# Recognition of a bacterial DUF386 protein by a helical minibinder

The target is a bacterial DUF386 domain-containing protein: MIYDSINNFTDYFSLHPHFRTAYDFMKKNDPSSMAEGKCEVNNNGIFALISEYNTKVISEAFIECHRKYIDIQILLEGREKIGVCNIQDCREYPYDSEKDLQKLAGEVSLINMIPGRFVIFFPRDGHMPQIQYGDFPEKVKKVVFKVPVEGFAS

The starting design is an 88-residue minibinder: NRAEEIQAEQYLSRVMSQDRFADYYEKLRGASPAKIREAKRALMAIVREVLLRYLGPGGSTEDPEQIAAILEELAELFRPELRRLLGD

The two are predicted to dock like this:
Amino acid sequence: MIYDSINNFTDYFSLHPHFRTAYDFMKKNDPSSMAEGKCEVNNNGIFALISEYNTKVISEAFIECHRKYIDIQILLEGREKIGVCNIQDCREYPYDSEKDLQKLAGEVSLINMIPGRFVIFFPRDGHMPQIQYGDFPEKVKKVVFKVPVEGFAS
Amino acid sequence: NRAEEIQAEQYLSRVMSQDRFADYYEKLRGASPAKIREAKRALMAIVREVLLRYLGPGGSTEDPEQIAAILEELAELFRPELRRLLGD
Repeated sequence: MIYDSINNFTDYFSLHPHFRTAYDFMKKNDPSSMAEGKCEVNNNGIFALISEYNTKVISEAFIECHRKYIDIQILLEGREKIGVCNIQDCREYPYDSEKDLQKLAGEVSLINMIPGRFVIFFPRDGHMPQIQYGDFPEKVKKVVFKVPVEGFAS
Repeated sequence: NRAEEIQAEQYLSRVMSQDRFADYYEKLRGASPAKIREAKRALMAIVREVLLRYLGPGGSTEDPEQIAAILEELAELFRPELRRLLGD
């Protein structure tokens, strides 16, 4: 897992060839002004998901992971907490190959997500997003770049 | 008990997520920590009372119509209380 300020994102370009692609798209297109939905980033199988939602209490949140894609999550508006864990420490539920989604059960550590921060979740990173930052729900706008795991060498 | 508190917090969050409370929600974000705690305590007391009346001690429901009825009554009770706490 990588968790840092967006101002430091360029320090991570050497870790994956498509991290620059996501960054360049964000600089060119300003995702905060984009409508909700799926957007193709480039012809390299990378896409962006723009979503808006209200945060919820942790008792209504679930831990998930993905096998086919790396997540680059950037909070555009609002605040949330994300529970994080390693899937090796979790109990696994069945994998849904159509949605590229697996639910998990286990303990999490909480990270604070605010505008100007990003997180990168690899397939081994369990994450429980959309958690209320404080005592009340907040509206959040988030972009998630989906980077294919196997695309690194091609 | 803890299950009752978790359920009460779920209902508070669901009601406060409604668009009709968006303006109050923004006022709470700007409020002092003491005002936020006061508001949470006051609204939770309302939730506990309503849940006790609909569901009884330790009760719960998965009936969508009953859940909708509870949420609507909470919204009607929350409106005047938020006005009192935040000064509309």

The site centers on a target loop running from D135 through F136 and P137 to E138, together with Q132 and the stretch from N54 to E60. In the starting design, binder residues L12 and M16 (helix 1), Y25 and L28 (helix 2), and I36, K40 and L43 (helix 3) surround target F136. Along helix 1, binder Q10, S13, R14 and S17 make polar contacts with target S59, Q132, E60 and N54, respectively.

All structures and effects on binding described here are computed, not measured. Each variant is compared with the parent, the best design up to that point.

## Q10R

Predicted binding is essentially unchanged by Q10R. The binder's glutamine lies against target V57 and E60 and hydrogen-bonds to S59. Arginine touches the same residues but trades that hydrogen bond for a salt bridge with E60, apparently an even exchange. The parent stays.

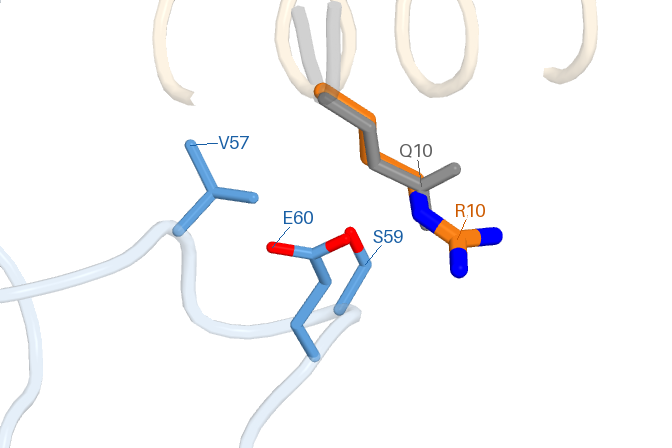
Q10R is shown with target V57, S59 and E60, with the old side chain gray, the new one orange and target residues blue. The close-ups each come from a single predicted structure, whose polar contacts are dashed; only those that persist from model to model count as bonds in the text.

## K40N

K40N is expected to reduce affinity greatly. The binder's lysine rests against target D135 and F136 and forms a salt bridge with the aspartate. Asparagine is shorter and neutral, so it probably fills neither role, although the variant's modelled placement is too uncertain to confirm this.

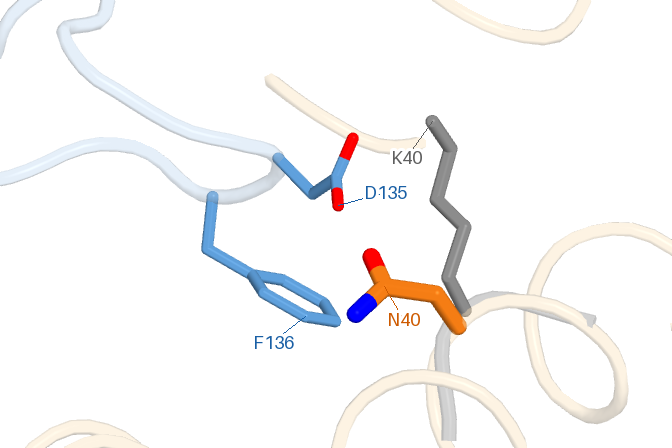
The K40N variant is laid onto the parent's pose, beside target D135 and F136.

## M16L

M16L is inferior by the score. Like methionine, leucine contacts target F136 and P137, but binder L43 loses touch with F136. The branched side chain may fit the pocket around the ring less well than flexible methionine does.

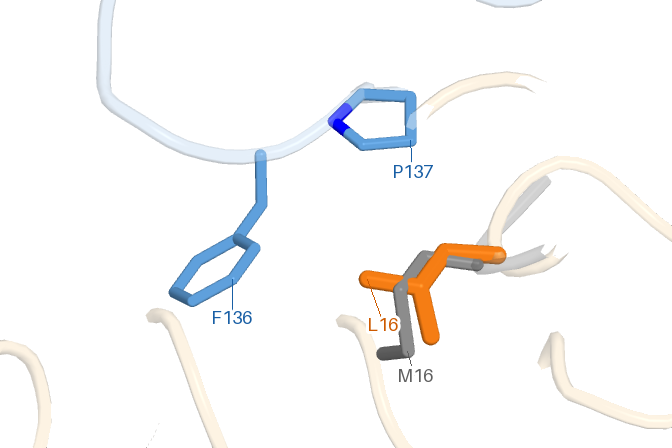
M16L is shown with target F136 and P137.

## I6R

With I6R, early in helix 1, predicted binding is reduced. Both side chains only graze target S59, so local contacts do not explain the result. Elsewhere, binder R29 comes near target R79, a possible source of charge repulsion.

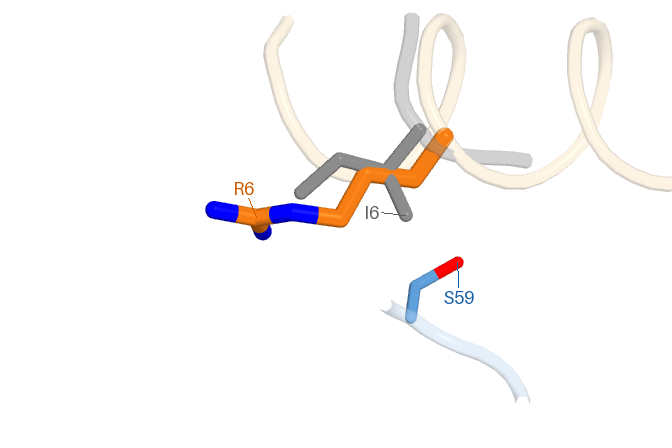
I6R appears beside target S59.

## Q10Y

Q10Y is expected to reduce affinity. Tyrosine keeps contact with target E60 but gives up V57 and the hydrogen bond to S59. Binder R14 also loses its salt bridge to target E60, and binder M16 its contact with target F136, suggesting that the bulky ring unsettles helix 1.

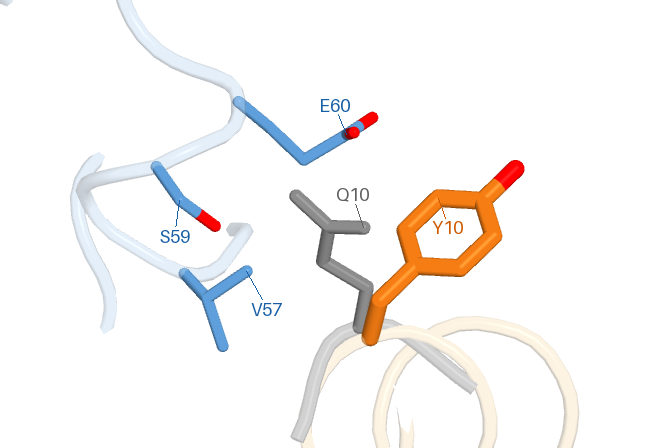
Q10Y is drawn with target V57, S59 and E60.

## A39V

Predicted binding is improved by A39V. Alanine in helix 3 scarcely reaches target F136, whereas valine sits against it. Binder Y25 also gains contact with target K139, while binder L43 loses its contact with F136. Fuller nonpolar packing around the ring is the likely benefit, and this variant becomes the parent.

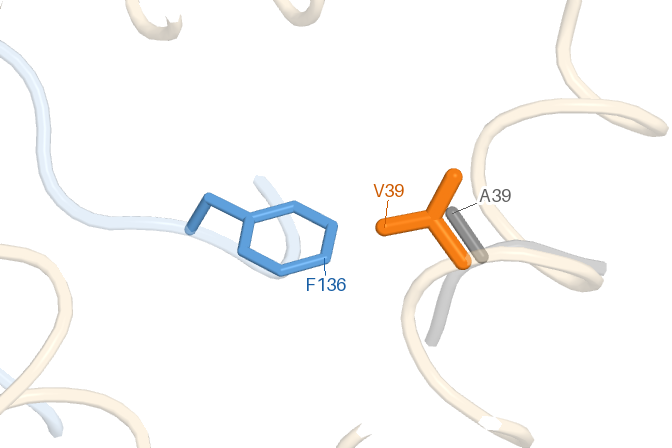
A39V is shown next to target F136.

## Q10R revisited

On the new parent, Q10R leaves predicted binding about the same. Arginine now hydrogen-bonds to both the side chain and backbone of target S59 while keeping contact with V57 and E60. The added bond brings no evident advantage, so glutamine remains.

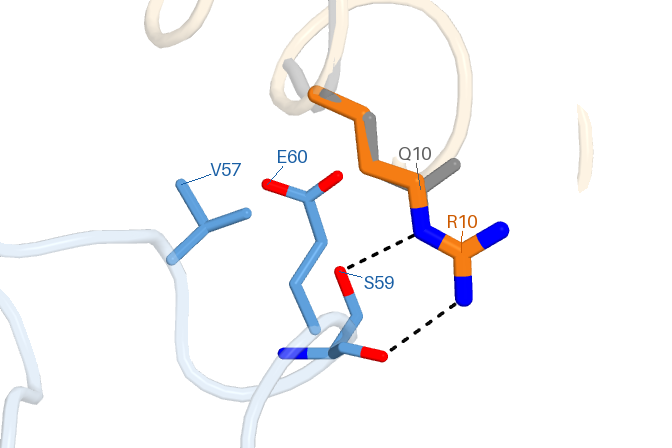
Q10R appears with target V57, S59 and E60.

## V39I

V39I is comparable to the parent by the score. Isoleucine meets target F136 as valine does, but neighboring binder K40 no longer touches that residue. The extra carbon may simply displace other useful packing. Valine is retained.

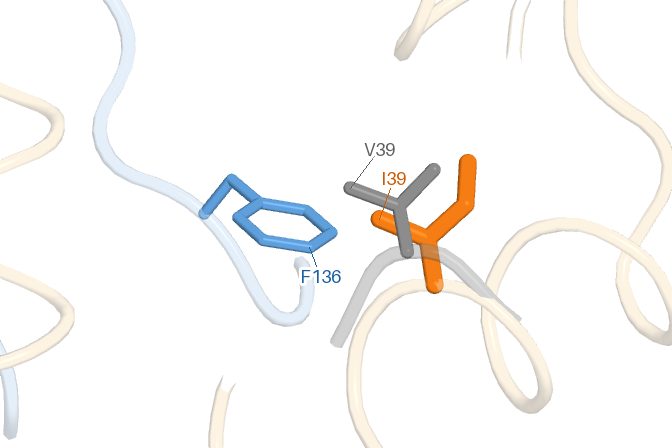
V39I is drawn beside target F136.

## R29Y

Predicted binding is sharply reduced by R29Y in helix 2. The binder's arginine lies near the similarly charged target R79. Tyrosine removes that pairing, contacts target R79 and E138, and hydrogen-bonds to the P137 backbone. These changes look favorable and leave the loss unexplained.

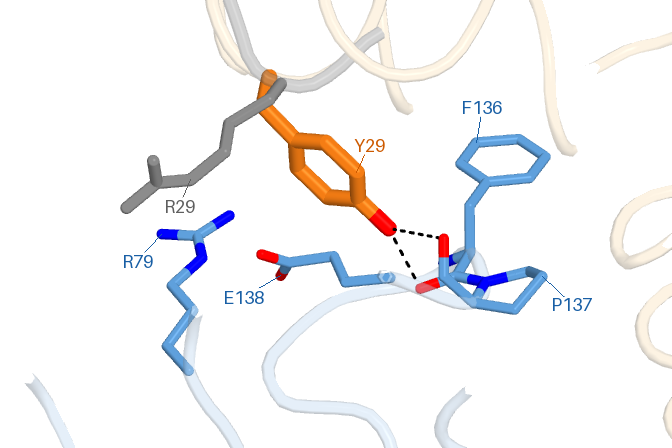
R29Y is shown with target R79, F136, P137 and E138.

## Y25R

Y25R is expected to enhance affinity. Binder Y25, which lies along target F136 to E138 in the starting design, sits against N54 and K139 in the current parent and hydrogen-bonds to N54. Arginine rests on target P137 instead, and binder L43 regains contact with target F136. Arginine's flexible hydrocarbon stem can pack against proline, and may let the helices settle more closely around the loop. The parent now carries A39V+Y25R.

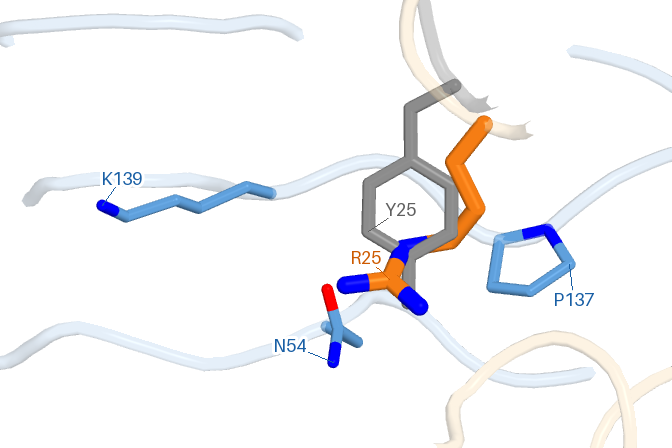
Y25R appears with target N54, P137 and K139.

## L28F

By the score, L28F is far inferior. Either side chain reaches target F136 from helix 2, but in the variant binder R29 loses the contact it now makes with target E138. A larger, rigid ring probably crowds the pocket and disturbs the neighboring position.

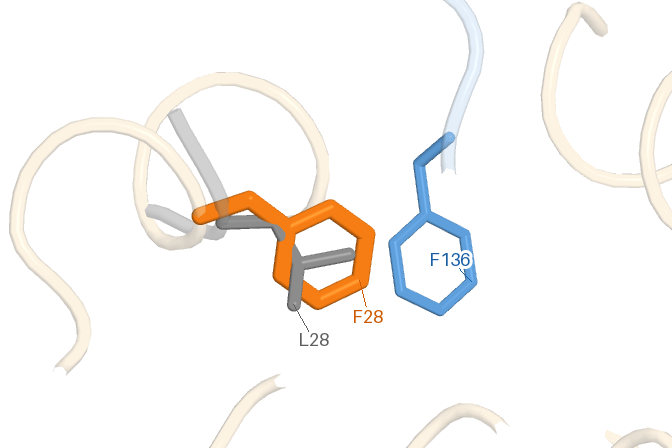
L28F is shown beside target F136.

## R14I

R14I reduces predicted binding. The binder's arginine forms a salt bridge with target E60, while isoleucine makes no lasting contact with the target. Binder Q10 gains a hydrogen bond to target E60 and binder S13 reaches target V57, but these seem insufficient to replace the charge pair.

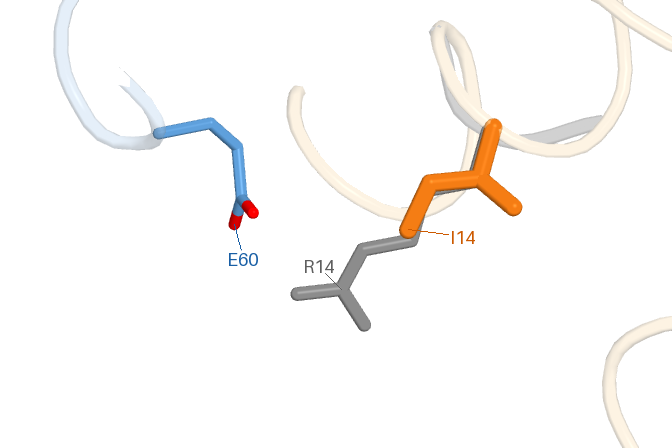
R14I is drawn with target E60.

## Q10R again

In the A39V+Y25R background, Q10R is expected to have little effect on affinity. Arginine again touches target V57 and E60 and bonds to the S59 side chain and backbone, while binder R14 adds packing against E60. Either long polar side chain appears adequate at position 10, and the parent keeps glutamine.

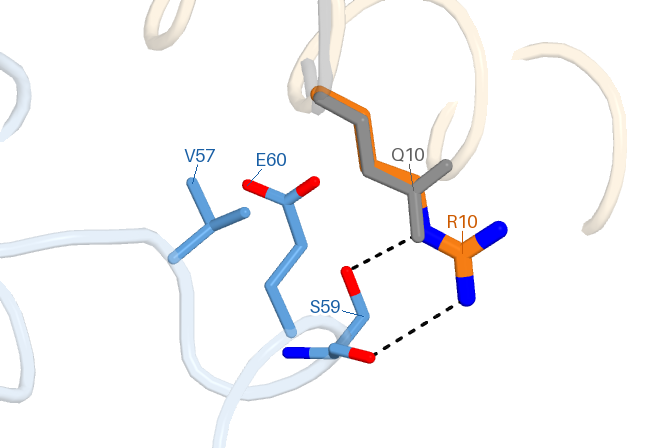
Q10R is shown alongside target V57, S59 and E60.

## S13Y

With S13Y, predicted binding is greatly reduced. The binder's small serine hydrogen-bonds to target Q132. Tyrosine forfeits this bond and spreads across target K56, V57, E60 and P137, while binder S17 loses its packing against target N54. Despite its wider reach, the ring may wedge helix 1 away from its preferred position.

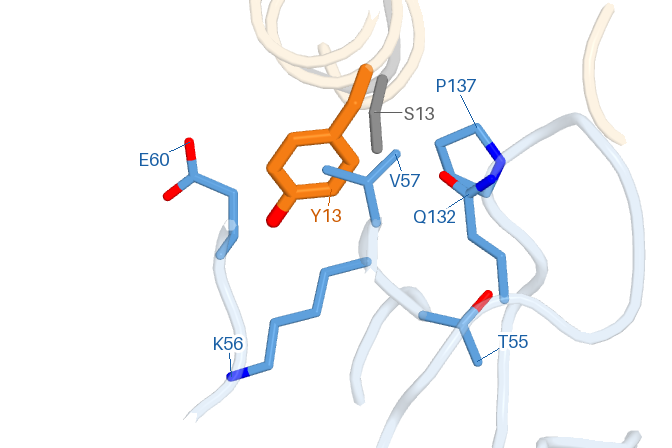
S13Y appears with target T55, K56, V57, E60, Q132 and P137.

## S17Q

Predicted binding is about unchanged with S17Q. Glutamine preserves the backbone hydrogen bond and packing with target N54 and extends to P137, while binder S13 gains contact with target V57. A main-chain bond need not depend on side-chain identity, which may explain the tolerance. The mutation is not carried forward.

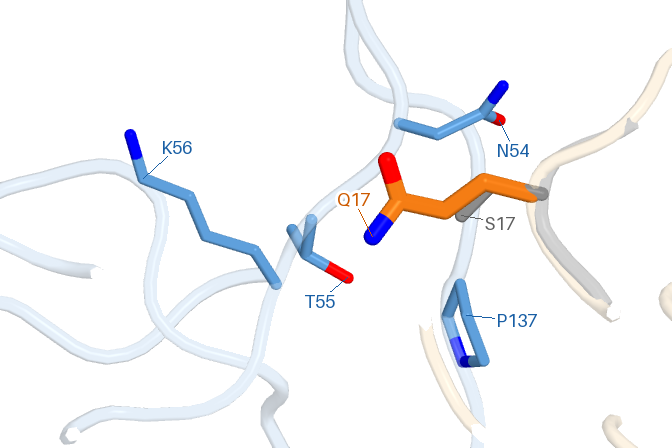
S17Q is drawn with target N54, T55, K56 and P137.

## K40W

K40W is expected to reduce affinity severely. Tryptophan still lies against target D135 and F136 but cannot form the salt bridge. Together with K40N, this suggests that the position needs lysine's combination of reach and positive charge, which bulk alone does not replace.

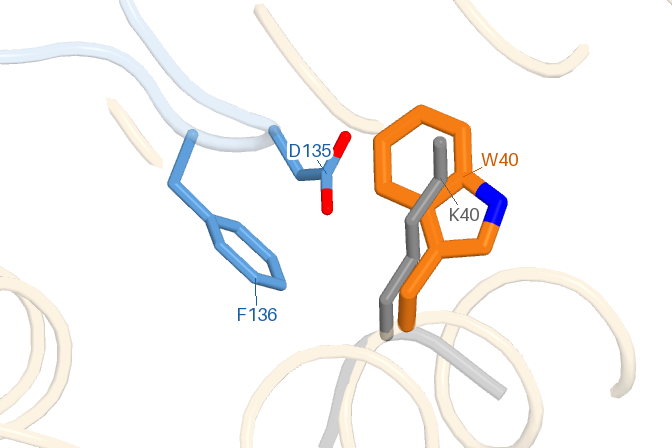
K40W is shown with target D135 and F136.

## The resulting design

The best design overall is A39V+Y25R: NRAEEIQAEQYLSRVMSQDRFADYREKLRGASPAKIREVKRALMAIVREVLLRYLGPGGSTEDPEQIAAILEELAELFRPELRRLLGD

It is far superior to the starting design by the score, and its interface is predicted with confidence.

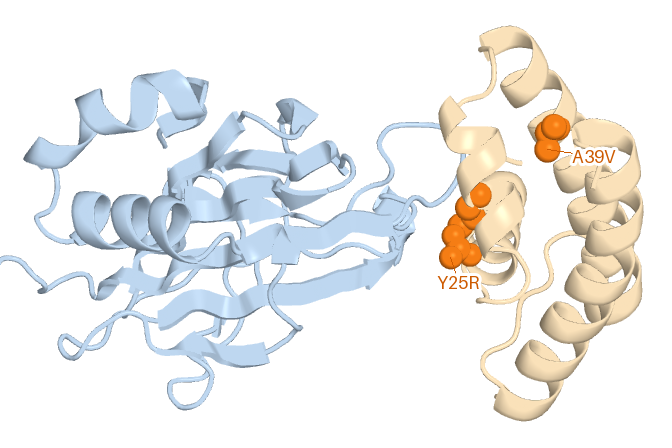
The whole final complex is shown with the target pale blue, the binder pale orange and the side chains changed by A39V+Y25R as orange spheres.

## What this target wants from a binder

The predictions favor a closely fitted, largely aliphatic pocket around target F136, built from binder L12, M16, L28, I36, V39 and L43. Valine is preferred to alanine at position 39, and isoleucine adds nothing further. Methionine is preferred to leucine at 16, and leucine strongly to phenylalanine at 28. At the rim, binder K40 both touches the ring and pairs with target D135. Arginine is favored over tyrosine at binder positions 25 and 29, which meet target P137 and E138, although the reason at 29 is unclear.

Along the polar part of helix 1, the predictions favor a small hydrogen-bonding residue at 13 for target Q132 and a positive charge at 14 for target E60. Binder position 10 accepts glutamine or arginine, and 17 accepts serine or glutamine.

The changes to avoid are removal of either salt bridge, arginine at binder position 6, and large aromatic side chains at 10, 13, 28, 29 or 40. Such rings lower predicted binding even where they touch more of the target.